A tyrosine on one of the target's helices lies at the heart of this site, with aliphatic side chains nearby and charged residues around them. The target is a post-transcriptional regulator from Bacillaceae, and the binder is an antibody Fv.

Target sequence: MTVHLYEKYREDVAVVLSSKLDEFKVFDYDQVSEDDLWNFLLTKKWRKPREDVHIYEIVRDILSVKVSDFISFQTVEHLKGTDWFSDAGASELEELLKK

Starting design: VH: QVQLQQSDAELVKPGASVKISCKASGYLGIDLFIHWVKQKPEQGLEWIGYILIELSIAKYNEKFKGKATLTADKSSSTAYMQLNSLTSEDSAVYFCKMEPLNYWGQGTTLTVSS VL: DIVMTQSQKFMSTSLGNRVSVTCKASQNIGSHVAWFQQKPGQSPKTLIYSASKRYSGVPDRFTGSGSGTDFTLTINNVQSEDLAEYFCQQDIGFYLTFGGGTKLEIK

The two are predicted to dock like this:
Amino acid sequence: MTVHLYEKYREDVAVVLSSKLDEFKVFDYDQVSEDDLWNFLLTKKWRKPREDVHIYEIVRDILSVKVSDFISFQTVEHLKGTDWFSDAGASELEELLKK
Amino acid sequence: QVQLQQSDAELVKPGASVKISCKASGYLGIDLFIHWVKQKPEQGLEWIGYILIELSIAKYNEKFKGKATLTADKSSSTAYMQLNSLTSEDSAVYFCKMEPLNYWGQGTTLTVSS
Amino acid sequence: DIVMTQSQKFMSTSLGNRVSVTCKASQNIGSHVAWFQQKPGQSPKTLIYSASKRYSGVPDRFTGSGSGTDFTLTINNVQSEDLAEYFCQQDIGFYLTFGGGTKLEIK
């Protein structure tokens, strides 16, 4: 397992992560853990990490996360675990698309 | 352009407090950190702490805890440093410095004289 | 805390010469080094960030190099306006530490 290059900054930005989670709660998304947010950042926001990153760039990225982008990510991750070619999967996809 | 404008020089008596301001203009990023730095003649540069303007989150050099208090006004992009219980050891030029971009303010000279 | 050491407090040179100002970090900081110029009575001015990247408007006779623990600011073709003190700085850990400075004198 390869540790993400930005993992070493997590403690330094913990207070910023907490502030973002508080923002999510204001928008009624209170079931989001710090691990969920961090995983979103590592896998979607920081797919191509840089060795010369500055911590203020990491803070900028955390503060710029929109609630809608994070929810879209979690929705897609749920869909990947579903067999959409079965009858149950087709029904579940139909429910998600009724927006 | 990006500028850091600091408040004017201060002459104060021992035991007083002073509040120095640093206004950022020309930068709108949510990632604006304002660092405060002390420079005494012949003693180099000493980091006091920072404040993240967006969240008003401050971190201090342990040496300056209790001496300095950092605050911010997000709407004006202005950082403040209050120095308490002033002594002659606090006489210095105080700079603010931003991150990103590493611009420096012009400095605020503080003179503490009996 | 990360200590930044500039072993040469003073340097003297002539116009047109090349000088190198050195800075050593007490631990590996990758490329997280900035260099500042401070002229007498003025605030610091950033020259170099990320060890080797020049700020816009900084003459290309200023170059930065190094990584890890050993860093160098090189001034080629020294000009009279380069009379100043030069500082290195680290920023890897959300706190700043500064080298003690190197005063450049021009004969």

Binder residues are marked HC (heavy chain) or LC (light chain) and numbered sequentially along each chain. All structures and outcomes here are computed from predictions of the interface, and none is measured.

## HC Pro100 and LC Ser50

Say we put threonine in place of HC Pro100 and aspartate in place of LC Ser50: gain, loss, or no real change in binding? A large predicted loss.

The CDR-H3 proline rests against target Tyr56, while the CDR-L2 serine only grazes target His54. The variant cannot be placed reliably on the target, and the loss cannot be divided between its substitutions.

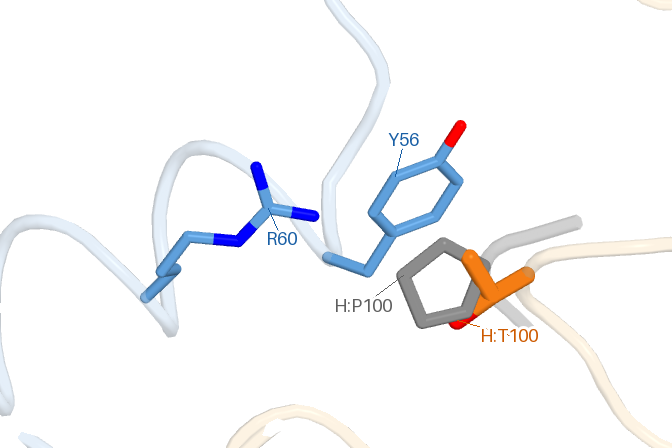
Threonine (orange) in place of HC Pro100 (gray), with target Tyr56 and Arg60 (blue). Throughout, dashed lines are the polar contacts of just the one model drawn; the text goes by what most predictions agree on, which may be fewer bonds.

## HC Asp31 and LC Phe94

Does glutamate in place of HC Asp31, with leucine in place of LC Phe94, favour binding or disfavour it? The prediction favours it, and both are carried forward.

In CDR-H1, the longer glutamate lies against target Arg60 and reaches target Tyr56, though it lacks aspartate's salt bridge in this model. In CDR-L3, leucine keeps phenylalanine's contact with target Ile55 but leaves target Asp12. Either substitution could supply the gain.

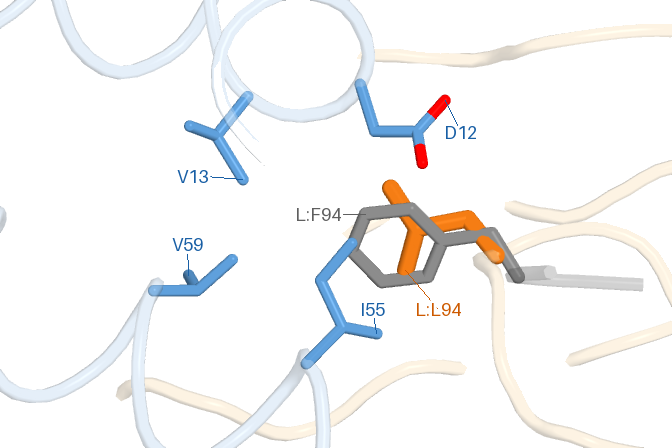
Leucine in place of LC Phe94, with target Asp12, Val13, Ile55 and Val59.

## HC Leu28

Does binding survive threonine in place of HC Leu28? Yes, it is predicted to improve, and threonine stays.

Neither residue at this CDR-H1 position touches the target consistently. A salt bridge from LC Lys53 to target Asp52, seen in the starting design, returns, but no local contact explains the improvement.

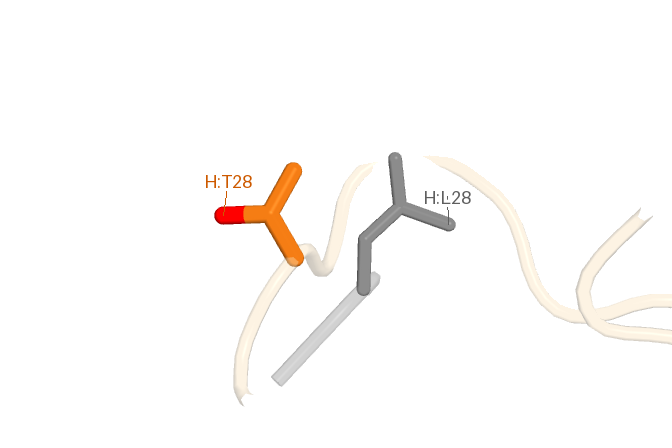
Threonine in place of HC Leu28, with no target residue near enough to draw.

## HC Glu99

Does aspartate in place of HC Glu99 make this a better binder? No, it is modelled as far worse, so glutamate remains.

Both acids sit against target Tyr56 from CDR-H3, so the contacts leave the loss unexplained. Aspartate is one methylene shorter, which suggests that the placement of the charge matters.

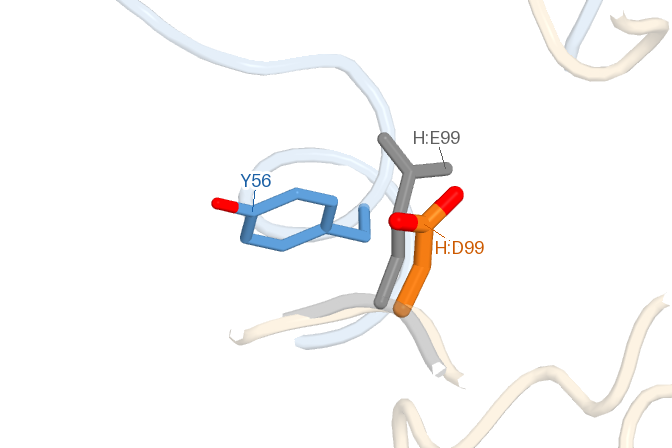
Aspartate in place of HC Glu99, with target Tyr56.

## HC Leu55

Would phenylalanine in place of HC Leu55 leave the variant binding any differently from the best design so far? Yes, far more weakly by prediction, and leucine is retained.

This CDR-H2 leucine meets target Ser19 and Leu63. Phenylalanine adds target Val15 and Val16, while HC Glu31 gains a salt bridge to target Arg60 and LC Asp91 a hydrogen bond to target His54. These additions do not explain a loss, though the rigid ring may fit less comfortably.

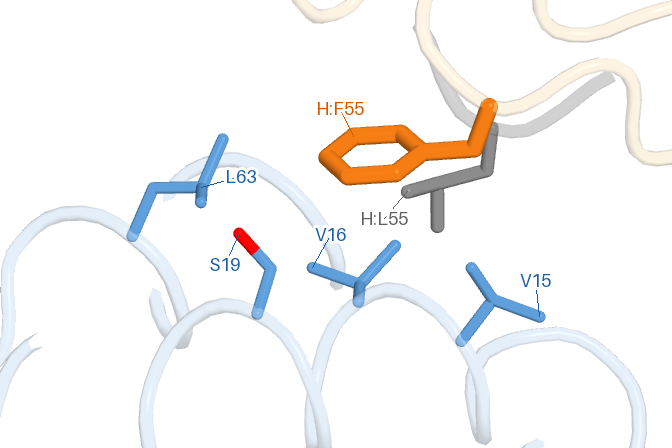
Phenylalanine in place of HC Leu55, with target Val15, Val16, Ser19 and Leu63, the earlier binder overlaid on the new pose.

## HC Phe33 and LC His32

Say we engineer valine in place of HC Phe33 and isoleucine in place of LC His32: gain, loss, or no real change? A large computed loss, and neither is kept.

The CDR-H1 phenylalanine covers target Tyr56 and Val59, and the CDR-L1 histidine hydrogen-bonds to the backbone of target Val53. Valine has less reach, and isoleucine's side chain cannot hydrogen-bond. Either may hurt, but there is no dependable model of this complex to inspect.

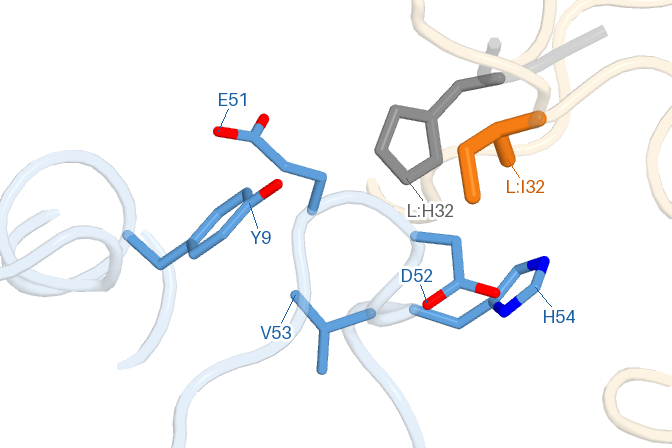
Isoleucine in place of LC His32, with target Tyr9 and Glu51 through His54.

## HC Pro100

Does phenylalanine in place of HC Pro100 favour binding or disfavour it? It strongly disfavours predicted binding, so proline stays.

Proline nestles against target Tyr56, whereas the variant's position on the target is uncertain. Proline's compact ring or its restraint of the backbone may be needed here, which would also fit the earlier threonine variant.

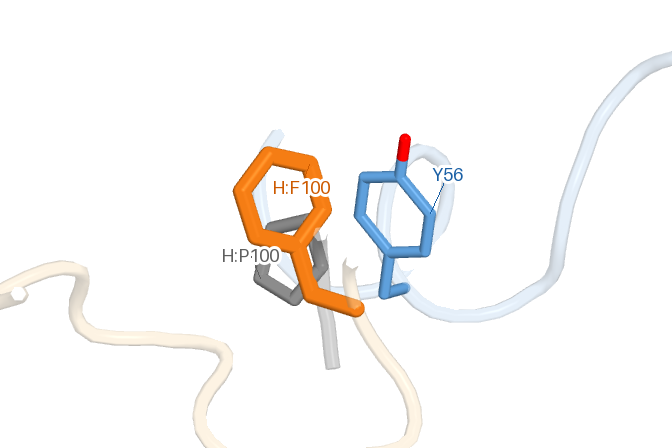
Phenylalanine in place of HC Pro100, with target Tyr56.

## LC Tyr55 and LC Ile92

Does binding survive glutamine in place of LC Tyr55 together with tyrosine in place of LC Ile92? Yes, and it is expected to improve, so both are adopted.

LC position 55, in CDR-L2, has no lasting target contact before or after. In CDR-L3, isoleucine brushes target Tyr9 and Ile55, whereas tyrosine makes a backbone hydrogen bond with target Lys8. That bond may help, but neither substitution is tested alone.

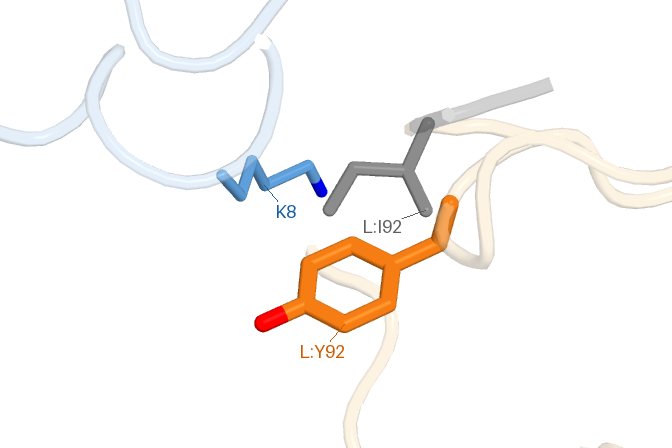
Tyrosine in place of LC Ile92, with target Lys8, the earlier binder overlaid on the new pose.

## LC Gly30

Would arginine in place of LC Gly30 change binding relative to the best design so far? No, the prediction is essentially the same, and glycine remains.

The CDR-L1 glycine scarcely reaches target Glu51, while arginine lies against it and forms a salt bridge. The cost of taking charges out of water and restraining a flexible side chain may offset the attraction.

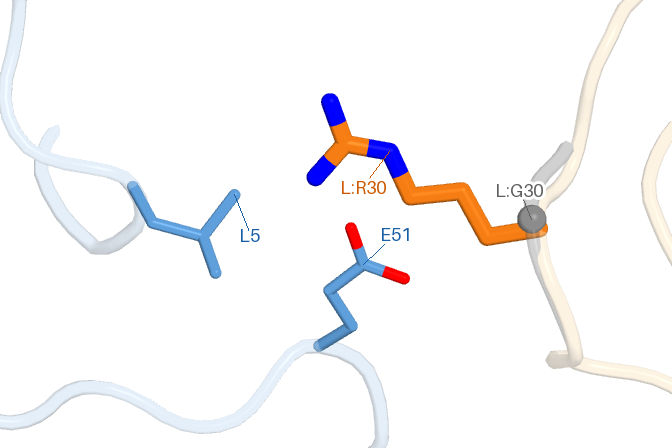
Arginine in place of LC Gly30, with target Leu5 and Glu51.

## HC Ile30

Does proline in place of HC Ile30 make this a better binder? Yes, by prediction it does, and proline is carried forward.

Both residues make nonpolar contact with target Leu63, so no new partner accounts for the gain. Proline may hold CDR-H1 in a shape suited to binding.

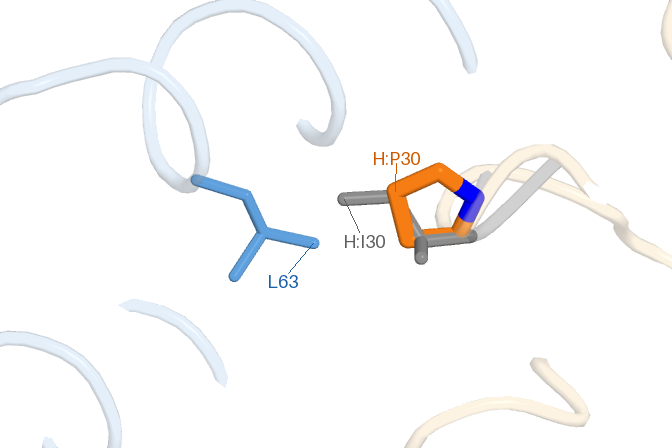
Proline in place of HC Ile30, with target Leu63.

## HC Leu55 again

Say we put glutamate in place of HC Leu55: gain, loss, or no real change? A large predicted loss, so leucine stays.

In the best design so far, leucine touches target Val16 and Ser19. Glutamate hydrogen-bonds to that serine and meets target Leu63, and the binder shifts. LC Leu94 gains contact with target Ile55, but HC Phe33 loses it, and target Asp12 loses its hydrogen bond with HC Tyr50 and its packing with HC Lys59. A charge probably suits this largely nonpolar patch poorly.

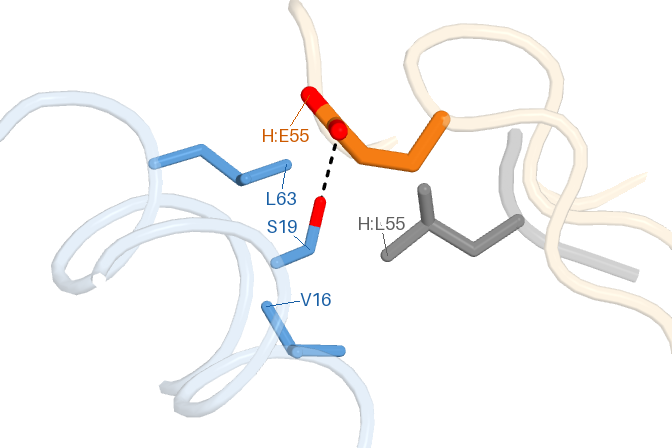
Glutamate in place of HC Leu55, with target Val16, Ser19 and Leu63.

## LC Leu94

Does tyrosine in place of LC Leu94 favour binding or disfavour it? It heavily disfavours modelled binding and is dropped.

Leucine now sits against target Lys8 and Tyr9, while tyrosine only skims target Asp12 and Ile55. Light-chain hydrogen bonds rearrange, and the one from HC Tyr50 to target Asp12 disappears. An aromatic ring may be too bulky here, consistent with the earlier gain by the variant that replaces phenylalanine.

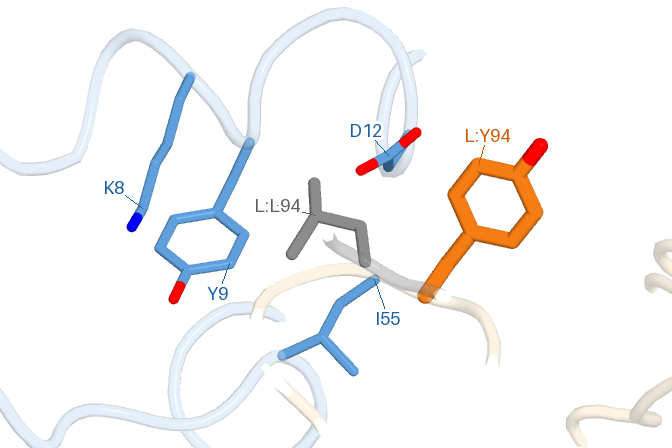
Tyrosine in place of LC Leu94, with target Lys8, Tyr9, Asp12 and Ile55.

## HC Tyr50

Does binding survive phenylalanine in place of HC Tyr50 intact? No, it is predicted to weaken sharply, and tyrosine is kept.

This CDR-H2 tyrosine hydrogen-bonds to target Asp12 and leans on target Ile55. Phenylalanine lacks only the hydroxyl, yet no trustworthy bound arrangement emerges, which suggests that the hydrogen bond anchors the binder.

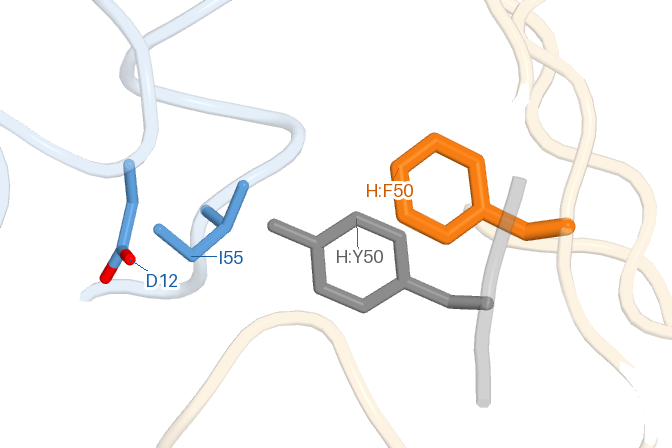
Phenylalanine in place of HC Tyr50, with target Asp12 and Ile55.

## HC Phe33 and LC Asp91

Does leucine in place of both HC Phe33 and LC Asp91 make this a better binder? No, it is computed to be much worse, and both substitutions are discarded.

The phenylalanine spans target Ile55, Tyr56 and Val59, and the CDR-L3 aspartate hydrogen-bonds to target His54. Leucine offers neither a broad ring nor a polar tip. The variant's binding geometry is unresolved, and either substitution could be responsible.

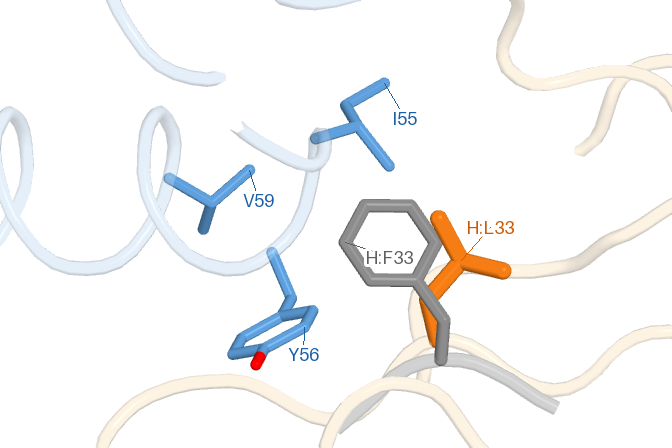
Leucine in place of HC Phe33, with target Ile55, Tyr56 and Val59, the variant overlaid on the earlier design's pose.

## LC Gly30 and LC Asp91

Would histidine in place of LC Gly30 and tyrosine in place of LC Asp91 alter binding relative to the best design so far? Yes, it is predicted to be far weaker, and neither is adopted.

Histidine, like glycine, hardly meets target Glu51. Tyrosine rests on target His54 without aspartate's hydrogen bond. LC Tyr92 gains packing with target Lys8, but HC Tyr50 and HC Lys59 lose contacts with target Asp12, and LC Ser31 loses a backbone hydrogen bond with target Glu51. The disturbed polar network is a plausible cause, though neither substitution is isolated.

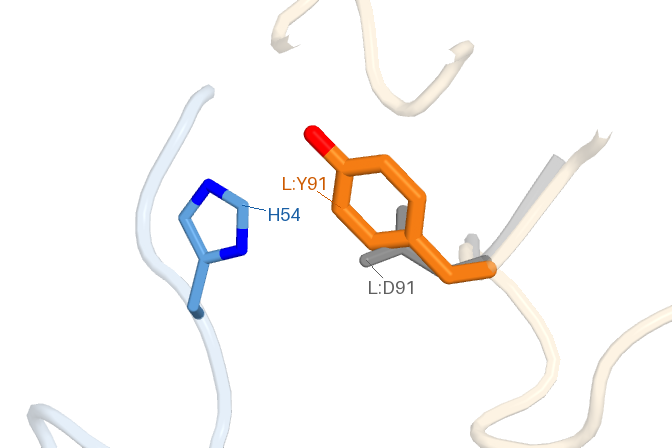
Tyrosine in place of LC Asp91, with target His54.

## What the predictions favour

The best design overall carries HC Thr28, Pro30 and Glu31 with LC Gln55, Tyr92 and Leu94. It is predicted to bind far better than the starting design, with a confidently modelled interface.

Final design: VH: QVQLQQSDAELVKPGASVKISCKASGYTGPELFIHWVKQKPEQGLEWIGYILIELSIAKYNEKFKGKATLTADKSSSTAYMQLNSLTSEDSAVYFCKMEPLNYWGQGTTLTVSS VL: DIVMTQSQKFMSTSLGNRVSVTCKASQNIGSHVAWFQQKPGQSPKTLIYSASKRQSGVPDRFTGSGSGTDFTLTINNVQSEDLAEYFCQQDYGLYLTFGGGTKLEIK

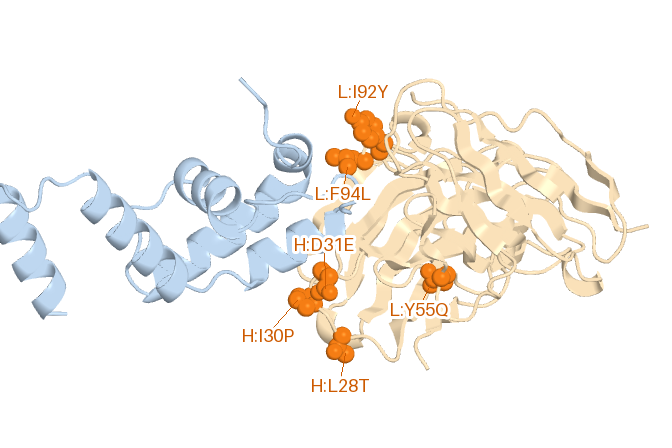
The whole final complex, with the target pale blue, the binder pale orange and side chains that differ from the start as orange spheres.

The predictions favour a closely fitted, largely nonpolar centre. The ring of HC Phe33 covers target Ile55, Tyr56 and Val59, while compact HC Pro100 and the long acids HC Glu31 and Glu99 also meet that tyrosine. HC Pro30, Leu52, Leu55 and Ile57 supply aliphatic contacts along the target's helices, as does LC Leu94.

Around this centre they favour precisely placed polar groups, most clearly the HC Tyr50 hydroxyl at target Asp12. The final model also pairs HC Lys59 with that aspartate, HC Glu31 with target Arg60, LC Asp91 with target His54, and LC Lys53 with target Asp52.

They argue against removing that hydroxyl, shortening HC Glu99, placing an acid at HC position 55, or putting aromatic rings at HC positions 55 and 100 or LC position 94. Replacing HC Phe33, LC His32 or LC Asp91 also looks risky, though that evidence comes only from paired substitutions.